Student: The target is a bacterial 8-oxo-dGTP diphosphatase, with this sequence: MNHPSTMPNGHAIVRVTAAVIVKDGTILIAQRGRSDRMAGLWEFPGGKVEAGETPQQCLRRELCEELAMNADIGRHLGTSRYHYDHMSIELIAYRAYWDGQPFRLITHQDFCWVTPKQLADYAFTPADLPFVQLLASGSISLF

The starting design is a 65-residue minibinder: QKSPENFNGKEKIIYNTLKKIIKKLEKMDLDPDTKALLIQAKYFAEHGVFKAAIAYLIAILRLLQ

Modelled complex:
């Protein structure tokens, strides 16, 4: 499907990628920066798909831009849609494989490696919650 | 999994404070994004995960500015 700019009711649909990155039985989560909408909430790293790229290309680019991270993008974990007041997000989640090299925060204000059980201790954006719940319950195999 | 009936004295004080704030926010005409955050704040407060509940409430206050 090509890049739609609006929905019939005037809402834009924005495709956003998210990475589920695993290290030693833990999952990377990152805290949204102070200038972002919903600043201070946690998310799986990723970003908006731009024209001319696939979601996988987007995710690799966003991980490099946001974390200086070189990652291999693996299988599609799921796609969900979340409706905000004036837009809808189509969240496209992938398993991603960090190369183990040092990375750093470029846009986020913090990060943490958490077990699936520990996910329940963090305040996530609403768009990420379906995947948080699937990961926390063990419904998605990552290991 | 905790519930309010099992909170100790300090937890009950924290919970009751959060509950009052949540009830005030529930009476406001909130947009869907803010309502979603409030639902999460309530869930975490009722389960004794107060730091998460507080984080959601802070995020709501930032959106209402």
């Amino acid at each position: 499907m090509n890049h739609p700019s609006t929905m019939p009711n005037g809402h834009a649909i924005v495709r956003v990628t998210a990475a589920v990155i695993v290290k030693d039985g833990t999952i990377l989560i990152a805290q949204r920066g102070r200038s972002d909408r919903m600043a201070g909430l946690w998310e799986f790293p990723g970003g908006k798909v731009e024209a001319g790229e696939t979601p996988q290309q987007c995710l690799r680019r966003e991980l490099c831009e946001e974390l200086a991270m070189n990652a291999d993008i693996g299988r599609h974990l799921g796609t969900s849609r979340y409706h905000y007041d004036h837009m809808s997000i189509e969240l496209i989640a992938y398993r991603a494989y960090w190369d183990g090299q040092p990375f750093r925060l470029i846009t986020h204000q913090d990060f943490c490696w958490v077990t699936p059980k520990q996910l329940a201790d963090y305040a996530f954006t609403p768009a990420d919650l379906p995947f948080v719940q699937l990961l926390a319950s063990g419904s998605i195999s990552l290991f | 999994q905790k519930s309010p009936e099992n909170f100790n004295g300090k937890e009950k004080i924290i919970y009751n404070t959060l509950k009052k704030i949540i009830k005030k926010l529930e009476k406001m005409d909130l947009d869907p994004d803010t309502k979603a955050l409030l639902i999460q704040a309530k869930y975490f407060a009722e389960h004794g995960v107060f730091k998460a509940a507080i984080a959601y409430l802070i995020a709501i206050l930032r959106l209402l500015q």

Where does it sit on the target?

Tutor: The site brings together three stretches of the target: R37 to L41, Y82 to D85, and A120 to L129. The binder faces them with its second and third helices. All structures and changes in binding here come from computation, not measurement.

Student: What does the binder mutation F44L do to the interaction?

Tutor: Nothing notable; it is predicted to hold, so the starting design remains our reference. F44, on helix 2, only grazes the target's A120 and Y122. Leucine makes no lasting contact, though the binder's K51 now meets the target's D121.

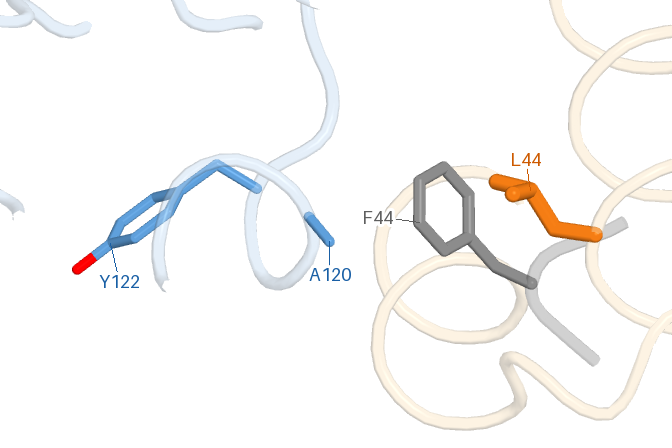
F44L near target A120 and Y122, with the old side chain gray, the new one orange and target residues blue. The close-ups each come from a single predicted structure, whose polar contacts are dashed; some don't hold up in repeat predictions, and the text doesn't count them.

Student: Would the F44M variant be a stronger or a weaker candidate?

Tutor: Much stronger, by prediction, and it becomes the reference. Methionine still only grazes the target's A120 and Y122, so its own contacts don't explain the gain. Elsewhere, binder V49, A52 and L63 pick up target D121, A123 and R37, respectively. Perhaps a flexible, unbranched side chain lets the binder settle in a way that phenylalanine and leucine do not.

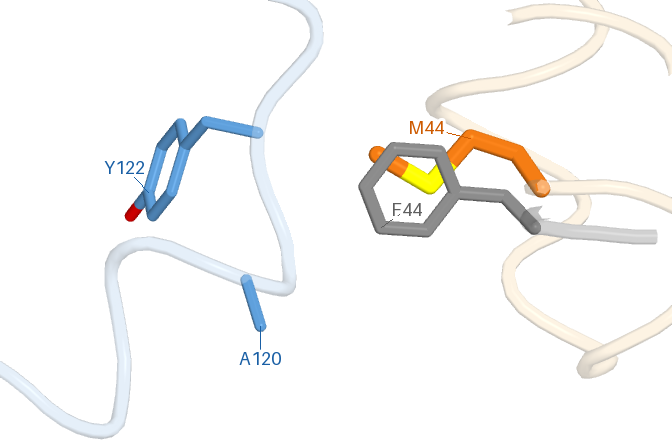
F44M beside target A120 and Y122.

Student: Does adding P32S damage the interface?

Tutor: No, predicted binding benefits, and F44M/P32S is now the reference. Proline, at the start of helix 2, rests against the target's loop residue D85, whereas serine hydrogen-bonds to it through its backbone. Serine has the backbone NH that proline lacks, which plausibly explains the gain. Binder A52 also reaches target Y122, and binder R62 hydrogen-bonds to the target's A39 backbone.

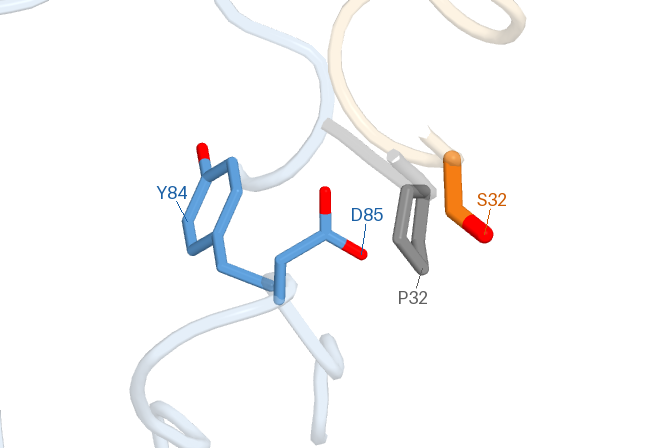
P32S beside target Y84 and D85.

Student: I'm deciding whether to order the Q40I variant. Does it bind better or worse than the reference?

Tutor: Far worse, the prediction says. Q40, on helix 2, lies against the target's L129. Isoleucine keeps that contact and adds target P126, while binder A52 loses target Y122. A branched hydrophobic residue may fit this spot less well than slender, polar glutamine.

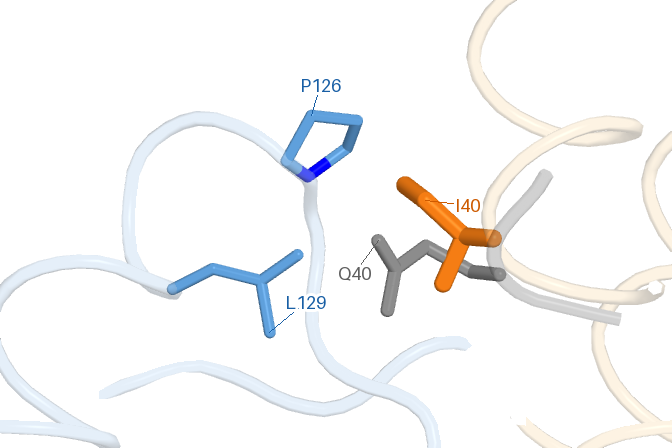
Q40I beside target P126 and L129.

Student: Imagine a version that differs from the reference only by D33E. How would its affinity compare?

Tutor: Predicted affinity is comparable, so D33 stays. Both acids form a salt bridge from helix 2 to the target's R37 and touch its Y84. Glutamate gives up hydrogen bonds with target D85, but also escapes that residue's like charge and reaches target M38, while binder S32 bonds to the D85 backbone. These changes may cancel out.

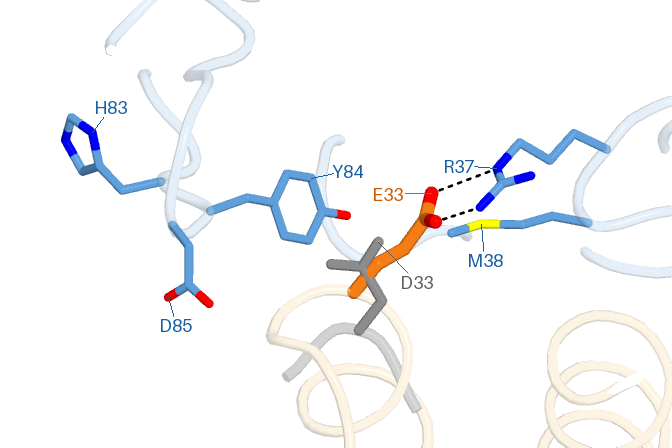
D33E among target R37, M38, Y84 and D85.

Student: Pick the word for the L37F variant's binding: stronger or weaker?

Tutor: Weaker, by a large predicted margin. L37, on helix 2, nestles against the target's M38 and P126. Phenylalanine touches both and adds target L41, but binder R62 loses its hydrogen bond to target A39. The ring probably suits this hydrophobic patch in chemistry but is too bulky for it.

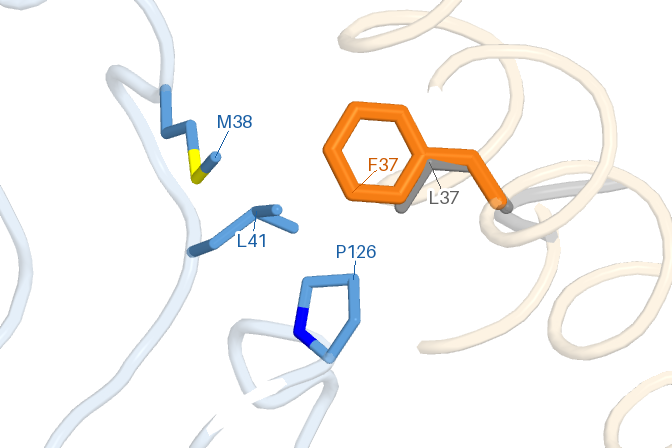
L37F among target M38, L41 and P126.

Student: What does Q40F do to the interaction?

Tutor: It is predicted to loosen it greatly. Like isoleucine, phenylalanine touches the target's P126 as well as L129, and binder A52 loses target Y122. Binder R62 also shifts its hydrogen bond from the target's A39 backbone to that of R34. With two different hydrophobic shapes faring poorly, glutamine's polarity may matter.

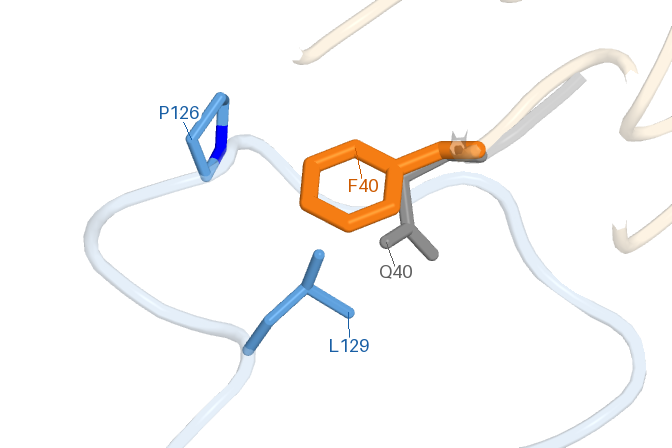
Q40F beside target P126 and L129.

Student: Would D31K make a stronger or a weaker candidate?

Tutor: Neither; it is modelled as equivalent and is not kept. The binder's loop residue D31 lies against the target's D85, acid beside acid. Lysine removes that repulsion but hardly reaches D85, which may be why reversing the charge brings no benefit.

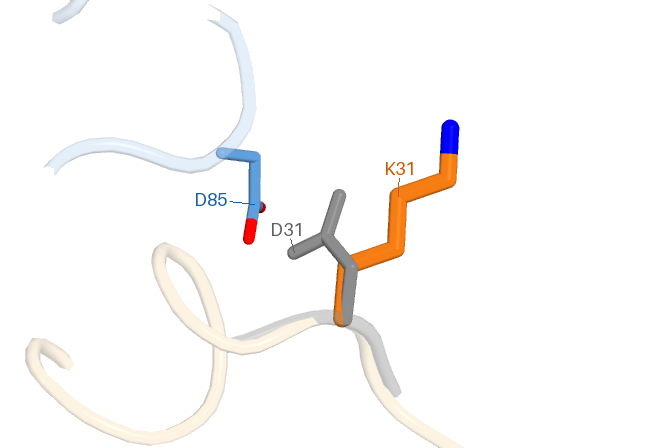
D31K near target D85.

Student: Can you tell me whether A52Y damages the interface?

Tutor: Yes, predicted binding suffers badly. A52, on helix 3, sits against the target's Y122 and A123. Tyrosine keeps both and reaches target D121, hydrogen-bonding to its backbone, but binder V49 loses its hold on D121. The large ring may wedge apart surfaces that alanine lets close.

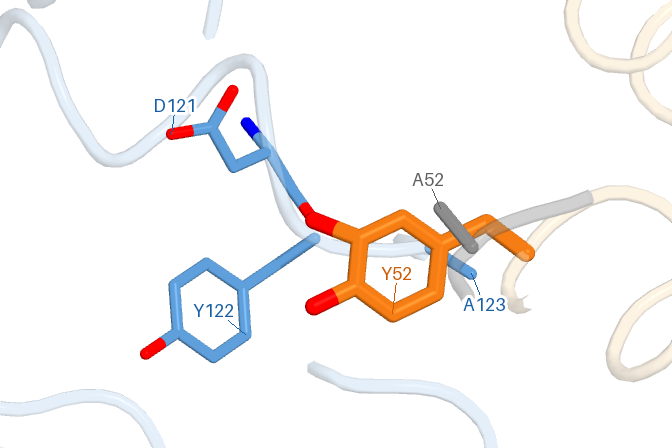
A52Y beside target D121, Y122 and A123.

Student: If I order the K12R variant, should I expect better or worse binding?

Tutor: Expect about the same, so the reference stands. Position 12 is on helix 1, and neither lysine nor arginine keeps in contact with the target from there.

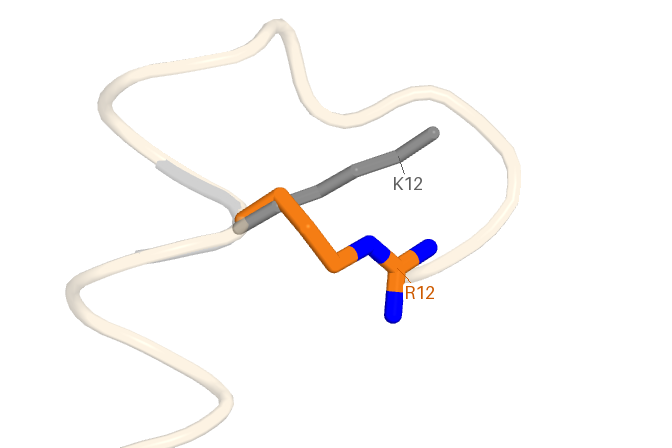
K12R on the binder, with no target residue close enough to draw.

Student: Suppose Y56M is the only difference from the reference. How does affinity compare?

Tutor: Predicted affinity is much lower. Y56, on helix 3, presses against the target's L41, A123 and F124 and hydrogen-bonds to the F124 backbone. Methionine retains L41 and A123 but loses F124 entirely. Binder Q40 takes up a bond to that backbone, apparently without making up for tyrosine's ring and hydroxyl.

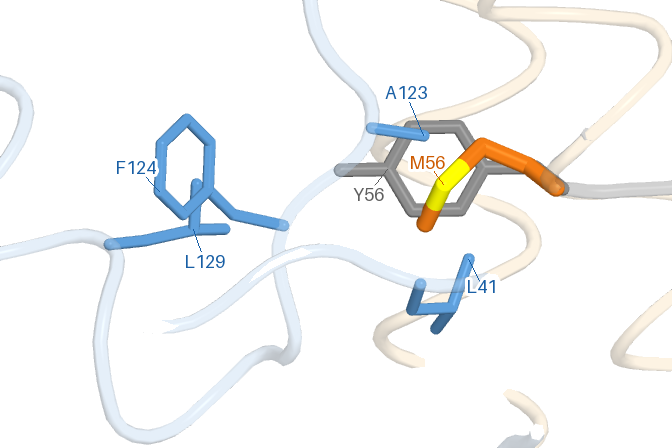
Y56M among target L41, A123, F124 and L129.

Student: Which word fits the L63M variant's binding: stronger or weaker?

Tutor: Neither; it is computed to be about equal, and L63 stays. This helix 3 leucine leans on the target's R37, while methionine leans on neighbouring M38, and binder L37 gains target L41. It looks like an even trade of packing along the target's loop.

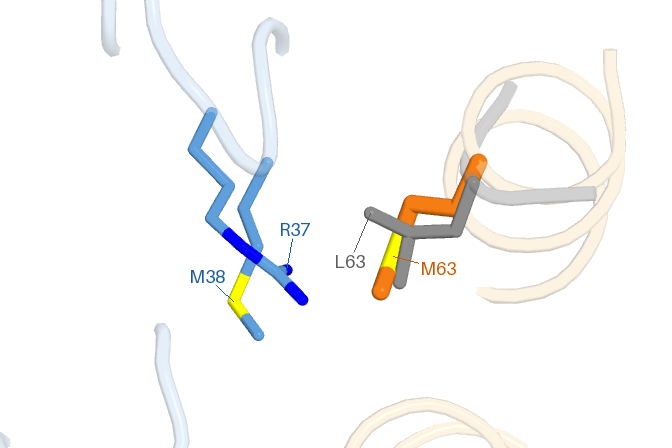
L63M beside target R37 and M38.

Student: Tell me what V49K does to the interaction.

Tutor: Little; the modelled interaction holds, and V49 stays. Valine, in a binder loop, touches the target's D121. Lysine forms a salt bridge with it and hydrogen-bonds to the target's A120 backbone, while binder A52 loses target Y122 and binder R62 changes partners. Exposed polar bonds compete with water, so they may earn little here.

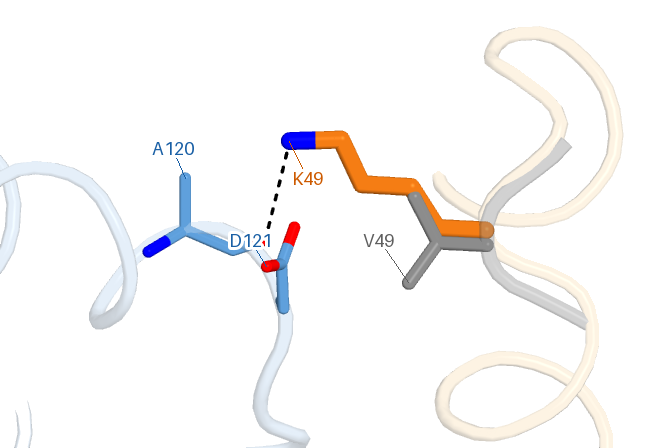
V49K beside target A120 and D121.

Student: Is the Y56V variant a stronger or a weaker candidate?

Tutor: Far weaker, by prediction. Valine reaches only the target's A123, losing L41, F124 and the backbone hydrogen bond. Binder Q40 again bonds to target F124, and binder M44 meets target A123. As with methionine, a hydrophobic side chain alone seems unable to replace tyrosine.

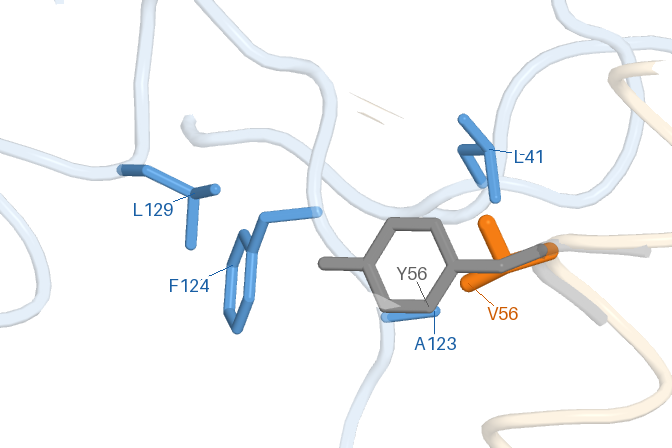
Y56V among target L41, A123, F124 and L129.

Student: Does A52L harm the interface?

Tutor: Yes, binding is expected to suffer. Leucine adds target D121 to alanine's contacts with Y122 and A123, and binder V49 again loses D121. A new salt bridge from binder D31 to target R37 doesn't rescue it. Crowding is the likely cause, as with tyrosine.

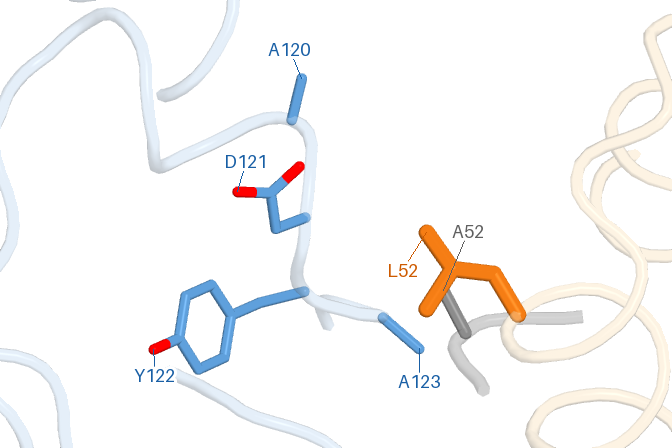
A52L beside target A120, D121, Y122 and A123.

Student: I'm weighing an order for the V49F variant. Better or worse than the reference?

Tutor: Worse; predicted binding drops. Phenylalanine touches the target's D121 just as valine does. Binder A52 loses target Y122, but that also happens with V49K, so the contacts don't explain the drop. An aromatic ring may simply be a poorer neighbour for an acid than small valine or charged lysine.

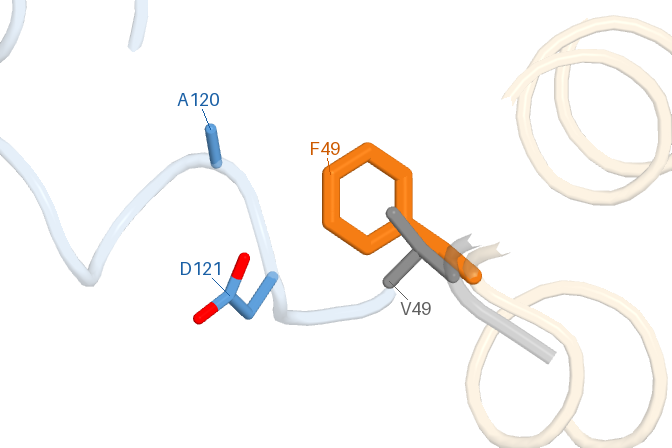
V49F beside target A120 and D121.

Student: Imagine the reference with just A52V. How would its affinity compare?

Tutor: It is predicted to be lower. Valine keeps the target's Y122 and A123 and adds D121, which binder V49 once more loses. All three larger residues share this pattern, suggesting room for little more than a methyl group.

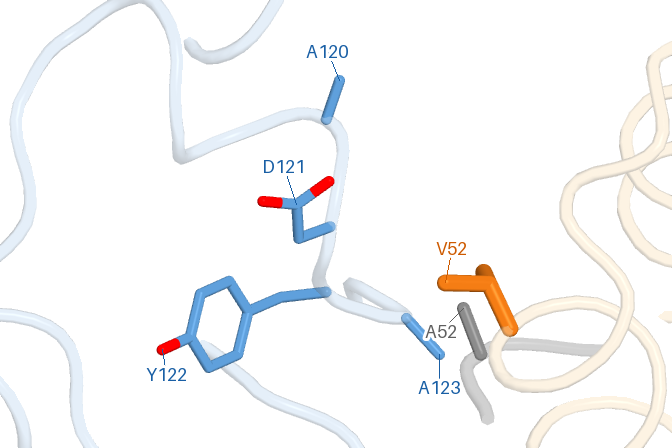
A52V beside target A120, D121, Y122 and A123.

Student: Which design comes out best overall?

Tutor: F44M/P32S, which is predicted to bind far better than the start and has a confidently modelled interface. Its sequence is: QKSPENFNGKEKIIYNTLKKIIKKLEKMDLDSDTKALLIQAKYMAEHGVFKAAIAYLIAILRLLQ

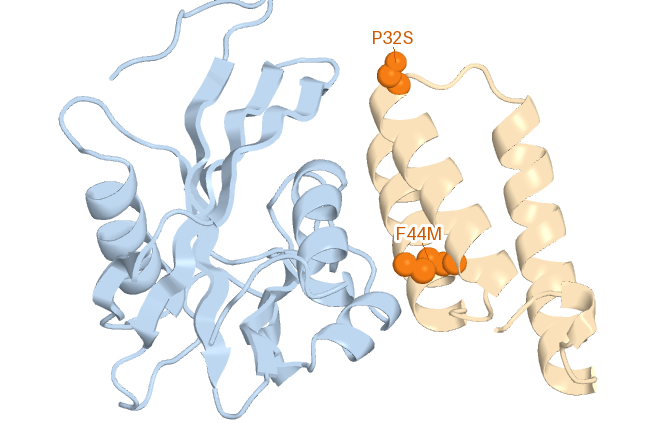
The whole complex, with the target pale blue, the binder pale orange and the F44M/P32S side chains as orange spheres.

Student: So what does this target want from a binder?

Tutor: On the binder's helix 3, the predictions favor tyrosine at 56, covering target L41, A123 and F124 and bonding to the F124 backbone, with a small alanine at 52 against target Y122 and A123. On helix 2, they favor leucine at 37 against target M38 and P126, glutamine at 40 beside target L129, and methionine at 44 on the rim. Serine at 32 offers a backbone NH to target D85, and either acid at 33 pairs with target R37.

Binder positions 12, 31 and 63 tolerate the mutations tried, and 49 accepts lysine but fares worse with phenylalanine. Above all, the predictions argue against shrinking Y56, enlarging A52 or L37, and making Q40 hydrophobic, even where the new side chain touches more of the target.